Mutating a minibinder against Bacillus subtilis YvdQ

The starting design is a 74-residue minibinder that rests a three-stranded sheet and nearby loops against helices and loops of YvdQ, an uncharacterized protein from Bacillus subtilis. All structures and binding effects here are computed, not measured.

Target sequence: MGILSGNPQDEPMHYGEVFGLWSYVMAGNKMVGNYQMLLNHVGDDDLKKLLRESIEKCQDEIKQVSTILKENGVALPPASPEPPTADLNDIPPGARFLDPDVAASAAAENAAGLVTCSKMMGQSIREDIAMMFGQFHMSKAATGAKYLRLLKNKGWLIPPPLHLQKHHEA

Starting design: SLSMGDKFVASFQRGDKVYMIFMRPNGDLRVMEFEADDPEEFQVLSFEEAMEESGLYLDGDELERVEEKVEALR

This is the structural model for those sequences.
Amino acid sequence: MGILSGNPQDEPMHYGEVFGLWSYVMAGNKMVGNYQMLLNHVGDDDLKKLLRESIEKCQDEIKQVSTILKENGVALPPASPEPPTADLNDIPPGARFLDPDVAASAAAENAAGLVTCSKMMGQSIREDIAMMFGQFHMSKAATGAKYLRLLKNKGWLIPPPLHLQKHHEA
Amino acid sequence: SLSMGDKFVASFQRGDKVYMIFMRPNGDLRVMEFEADDPEEFQVLSFEEAMEESGLYLDGDELERVEEKVEALR
Repeated sequence: MGILSGNPQDEPMHYGEVFGLWSYVMAGNKMVGNYQMLLNHVGDDDLKKLLRESIEKCQDEIKQVSTILKENGVALPPASPEPPTADLNDIPPGARFLDPDVAASAAAENAAGLVTCSKMMGQSIREDIAMMFGQFHMSKAATGAKYLRLLKNKGWLIPPPLHLQKHHEA
Repeated sequence: SLSMGDKFVASFQRGDKVYMIFMRPNGDLRVMEFEADDPEEFQVLSFEEAMEESGLYLDGDELERVEEKVEALR
């Protein structure tokens, strides 16, 4: 490894690393805001708990990536203020997002995050960046498993077309 | 266009626009310019185009930092 420095933080970032990190923080800030807003719509306590966990994990990831950006002289993406909280009962009829749709949306966003982390792992030359996204990828895989279990347990999962076993009813 | 051979020099935000300066292997500077809330619609400009046409204004201290980083990358 003759091209690696003794301190990865001193290595210049390439285009994919800088833009990828910046974009990750930008997308993460938006995701946190969206999850905080959606949390106001949720009635199911298990979904509330999982969304709060998702927000906390995303905020921790944003903090870690932002540290690298600042250390490398990159101005952070703008962040919106945290949206106001609201009581579920104060949301007008017809304006509320339903728990199954919120859960499915959160699961889909988490799945998109897996793809992003895999891309960053594969394109990063700085080992500290690659390893960080490896850790994010593992955390998102665990979170994805939780959303899948929630969707199944609540009967909210829309399964793909099934090939039924001929002896299913036996 | 930009590639993994392009090394990061510096970035600046001016209003709603972000400018990321990269140095190509041949030493030329390229500037990725985009709106902060729409980064996927970025443009790639020469350094001169970014300063003259796109609104990348650098004061003397900022120019010195860019020049120092360029020299460190050579």

Binder residues Asp6 and Phe8 form backbone hydrogen bonds with the target's Tyr15 and Met13, respectively. Alongside, the binder's Met20, Phe22, Met32 and Phe34 cover a hydrophobic helical face made of target Tyr15, Val18, Phe19 and Trp22. The binder's Met4 lies against target His14 and Gln123.

Every mutation is in the binder, and each mutant is compared with the parent sequence, meaning the best design so far.

1. Problem: Should we expect R74Q to boost binding? Solution: Yes, a slight boost is predicted. Position 74 is the binder's last residue, and neither arginine nor glutamine keeps a stable contact with the target there. The mutation removes a positive charge, but the contacts do not explain the gain. R74Q joins the parent sequence.

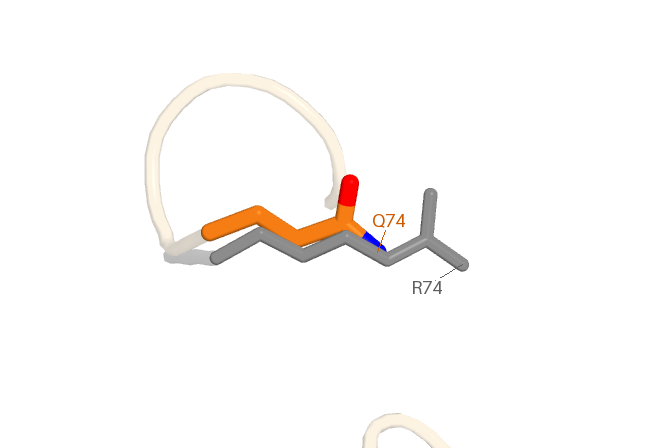
R74Q, with the old side chain in gray and the new one in orange; target residues, blue in close-ups, are too distant to appear here. These views use one predicted model apiece and draw its polar contacts as dashes; only those that persist from model to model count as bonds in the text.

2. Problem: Is the M20F mutant predicted to bind less well than the parent sequence? Solution: No, comparable binding is predicted. On the binder's second strand, Met20 sits against target Val18 and Trp22. Phenylalanine keeps these and also reaches target Phe19 and Val74, while binder Ala36 loses touch with target Trp22. The hydrophobic patch seems to have room for a ring without rewarding it. Met20 stays.

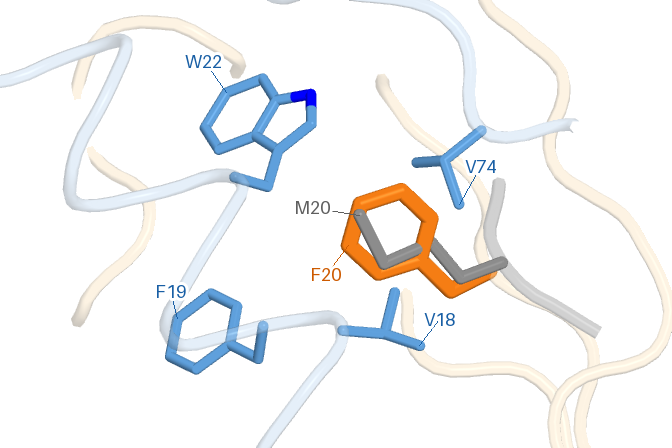
M20F with target Val18, Phe19, Trp22 and Val74.

3. Problem: Does the F8V mutant gain or lose predicted affinity? Solution: It is predicted to lose a great deal. Phe8, on the binder's first strand, pairs with the backbone of target Met13 and nestles among target Met13, Val18 and Val74. With valine, the binder cannot be placed reliably, so there are no new contacts to inspect. A short, beta-branched side chain plausibly fails to fill this space. Phe8 is kept.

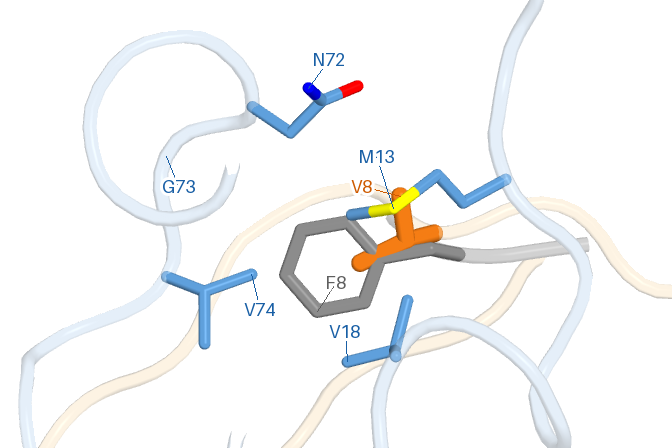
F8V with target Met13, Val18, Asn72, Gly73 and Val74.

4. Problem: Is F8L harmful or helpful to the complex? Solution: Neither; it is predicted to be roughly neutral. Leucine preserves the backbone bond and the packing against target Met13 and Val18, though it misses target Val74, and binder Ala36 parts from target Pro78. Taken with valine, this suggests that position 8 needs enough hydrophobic reach, but not necessarily a ring. The parent sequence is unchanged.

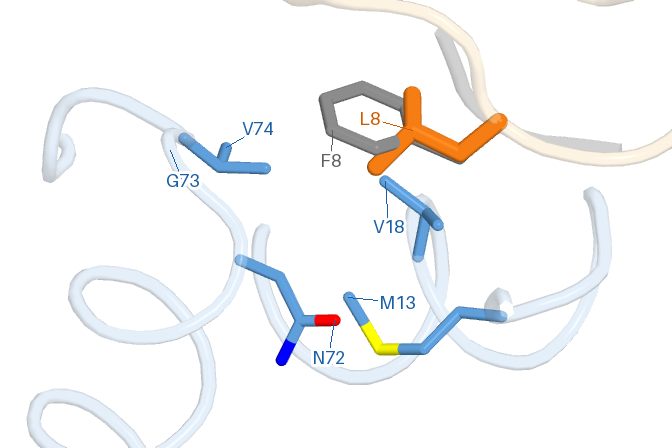
F8L with target Met13, Val18, Asn72, Gly73 and Val74.

5. Problem: In terms of predicted binding, is M32L with E40F an improvement or a regression? Solution: A predicted regression. On the binder's third strand, Leu32 meets target Tyr15 and Phe19 just as methionine does. In a binder loop, Glu40 has no lasting contact, whereas Phe40 leans on target Phe19. Binder Met20 and Pro39 pick up target Phe19 and Met26, respectively, but binder Ala36 comes away from target Trp22 and Pro78. The new ring may shift the loop unfavorably, although neither mutation is tested alone. Both are dropped.

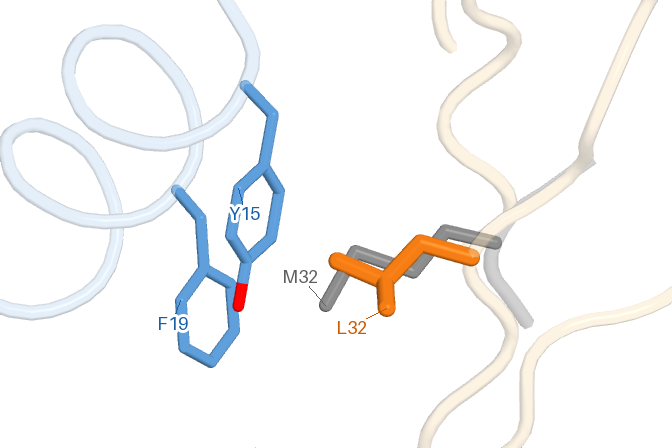
M32L with target Tyr15 and Phe19.

6. Problem: Should we expect M20F with A72E to boost binding? Solution: No, expect a decline. Binder Phe20 again adds target Phe19 and Val74 to its partners, and this time binder Met32 loses target Tyr15. Position 72, in the binder's second helix, has no persistent target contact as either alanine or glutamate. Since M20F alone is about neutral, suspicion falls on A72E or the combination, though the contacts offer no clear mechanism. Neither is retained.

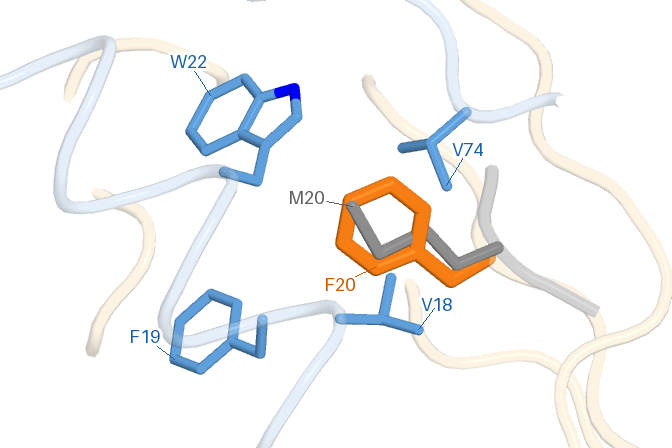
M20F with target Val18, Phe19, Trp22 and Val74.

7. Problem: Is the mutant carrying M4N and Q13K expected to bind less well than the parent sequence? Solution: No; better binding is predicted. In the parent sequence, Met4 in the binder's opening loop simply rests on target His14 and Ile125. Asn4 stays against His14 and hydrogen bonds to the backbone of target Gly16 and to target Gln123. Binder Gln13 grazes target Leu76 and Pro78, while Lys13 holds no contact, and binder Val18 loses target Trp22. An amide can both donate and accept hydrogen bonds, which makes Asn4 a plausible source of the gain, but this mutant cannot separate the mutations. Both enter the parent sequence.

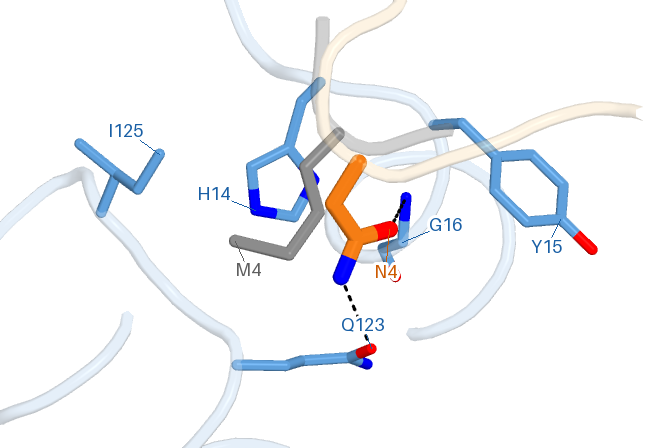
M4N with target His14, Tyr15, Gly16, Gln123 and Ile125.

8. Problem: Does the N4S mutant gain or lose predicted affinity? Solution: It loses predicted affinity. Ser4 still touches target His14, but the hydrogen bonds to target Gly16 and Gln123 disappear. Other contacts shuffle: binder Lys13 engages target Ala75 and Leu76, for example, while binder Phe8 stops packing against target Met13. Being polar is apparently not enough, and serine is probably too short to bridge asparagine's partners. Asn4 stays.

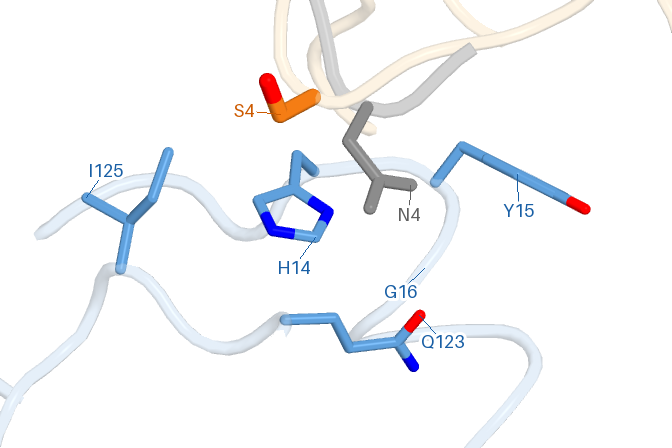
N4S with target His14, Tyr15, Gly16, Gln123 and Ile125.

9. Problem: Is S3T harmful or helpful to the complex? Solution: Slightly helpful, according to the prediction. Serine and threonine both merely brush target Tyr15, so the contacts leave the gain unexplained. One possibility is that threonine's branched side chain steadies the binder loop beside Asn4. S3T is carried forward.

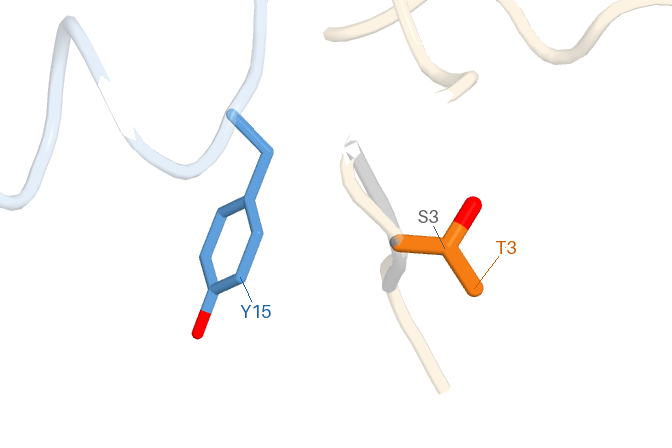
S3T with target Tyr15.

10. Problem: In terms of predicted binding, is N4M an improvement or a regression over the parent sequence? Solution: A regression is predicted. The restored methionine lies against target His14 and Gln123 but lacks asparagine's hydrogen bonds. Binder Phe8 gains target Gly73, and binder Ser11 trades packing against target Val74 for bonds to the backbone of target Gly73 and Ala75, evidently without making up the difference. Because binder Lys13 remains, this mutant isolates position 4 and supports a benefit from asparagine itself. The reversion is discarded.

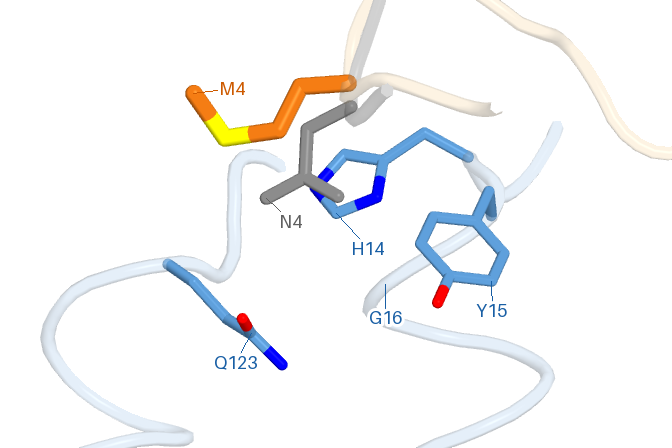
N4M with target His14, Tyr15, Gly16 and Gln123.

11. Problem: Should we expect K7Y to boost binding? Solution: No, expect essentially no change. Lys7, on the binder's first strand, only skims target Pro12, Met13 and His14. Tyrosine settles against them and reaches target Ile3. Among other shifts, binder Val18 regains target Trp22, while binder Phe8 and Ser11 lose packing with target Met13 and Val74, respectively. The gains and losses may simply cancel. Lys7 remains.

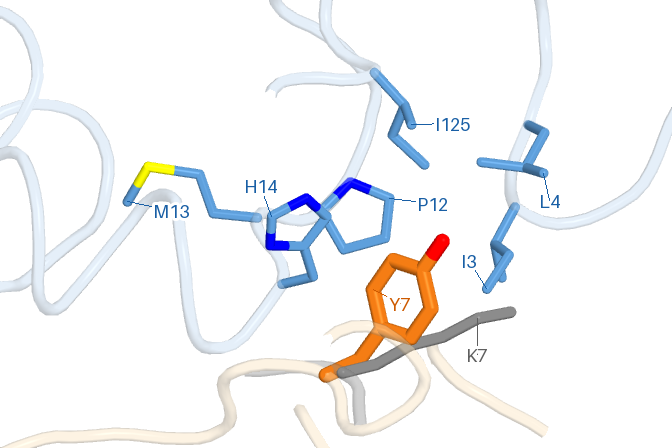
K7Y with target Ile3, Leu4, Pro12, Met13, His14 and Ile125.

12. Problem: Is the mutant carrying N4M and A72E predicted to bind less well than the parent sequence? Solution: Yes, weaker binding is predicted. Met4 keeps target His14 but forfeits the bonds to target Gly16 and Gln123. Unlike alanine, binder Glu72 comes into faint contact with target Asp10, where like charges could repel. N4M is already unfavorable alone, so the share due to A72E is unclear. Neither is adopted.

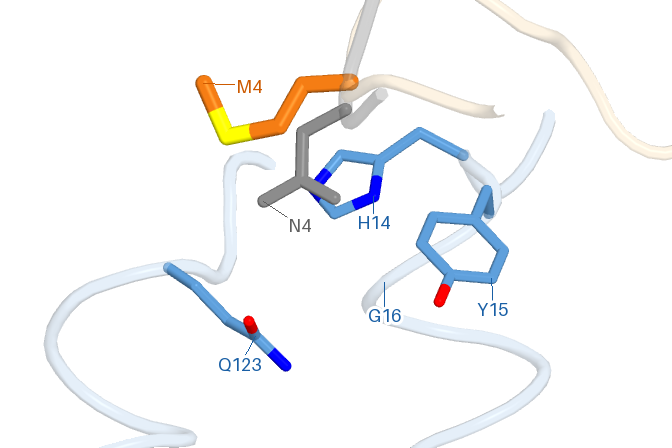
N4M with target His14, Tyr15, Gly16 and Gln123.

13. Problem: Does the T3L mutant gain or lose predicted affinity? Solution: Its predicted affinity falls sharply. Thr3 makes only glancing contact with target Tyr15, whereas Leu3 presses against target His14 and Gln123 and hydrogen bonds to His14 through its own backbone. Meanwhile, binder Asn4 loses its hold on target His14, Gly16 and Gln123. The larger hydrophobic residue appears to take over its neighbor's site, at the cost of better-matched polar interactions. Thr3 is kept.

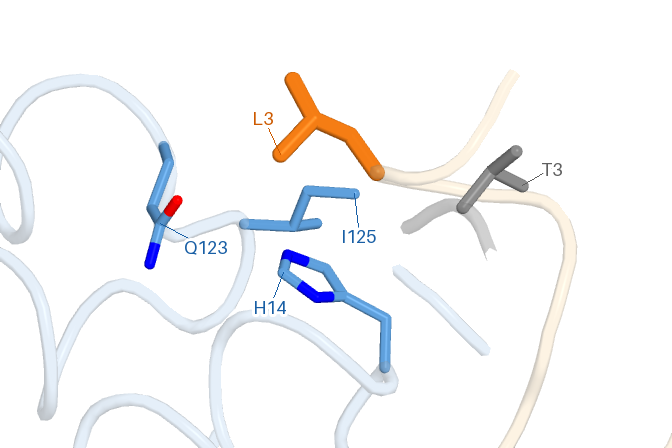
T3L, with the old binder laid onto the new pose, beside target His14, Gln123 and Ile125.

14. Problem: Is M51L harmful or helpful to the complex? Solution: Neither; the computed effect is roughly neutral. Position 51 lies in the binder's first helix and has no sustained target contact with either side chain. Elsewhere, binder Phe42 gains target Phe19 and binder Ala36 loses target Trp22. Little change is reasonable for a conservative swap outside the interface. Met51 stays.

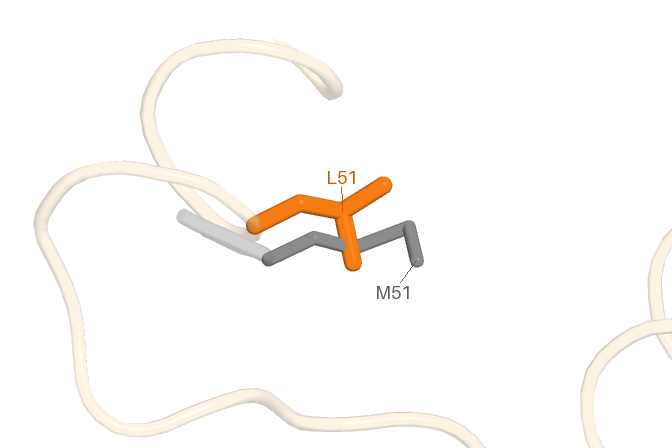
M51L, with no target residue near enough to draw.

The best design is mutant 9, which carries S3T, M4N, Q13K and R74Q. Its interface is modelled with confidence, and it is predicted to bind far better than the starting design.

Final sequence: SLTNGDKFVASFKRGDKVYMIFMRPNGDLRVMEFEADDPEEFQVLSFEEAMEESGLYLDGDELERVEEKVEALQ

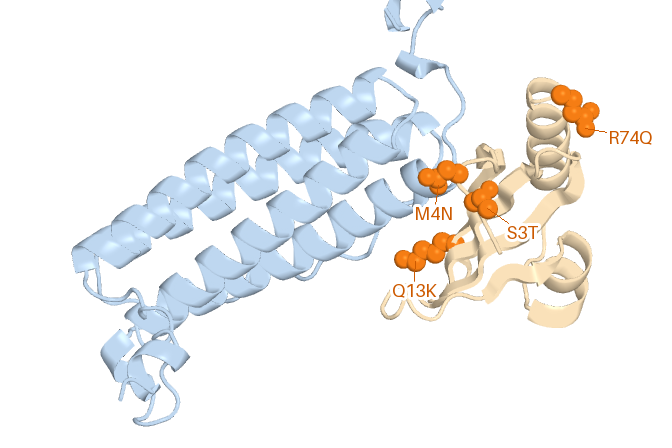
The whole final complex, with the target in pale blue, the binder in pale orange and the side chains that differ from the start as orange spheres.

For YvdQ, the predictions favor a binder that combines backbone pairing with hydrophobic cover. Binder Asp6 and Phe8 pair with target Tyr15 and Met13, while binder Met20, Phe22, Met32, Phe34, Ala36 and Pro39 cover target Tyr15, Val18, Phe19 and Trp22. Binder position 8 appears to need a sizeable hydrophobic side chain, either phenylalanine or leucine, and position 20 accepts methionine or phenylalanine. At binder position 4, the predictions favor asparagine, whose amide links target Gly16 and Gln123, with a small neighbor at position 3, where threonine has a slight edge over serine.

The predictions argue against valine at binder position 8, leucine at 3, and serine or methionine at 4, as well as M32L with E40F and both combinations containing A72E. Extra aromatic contact at binder positions 7 and 20 brings no predicted gain, so judge each new contact alongside the ones it displaces.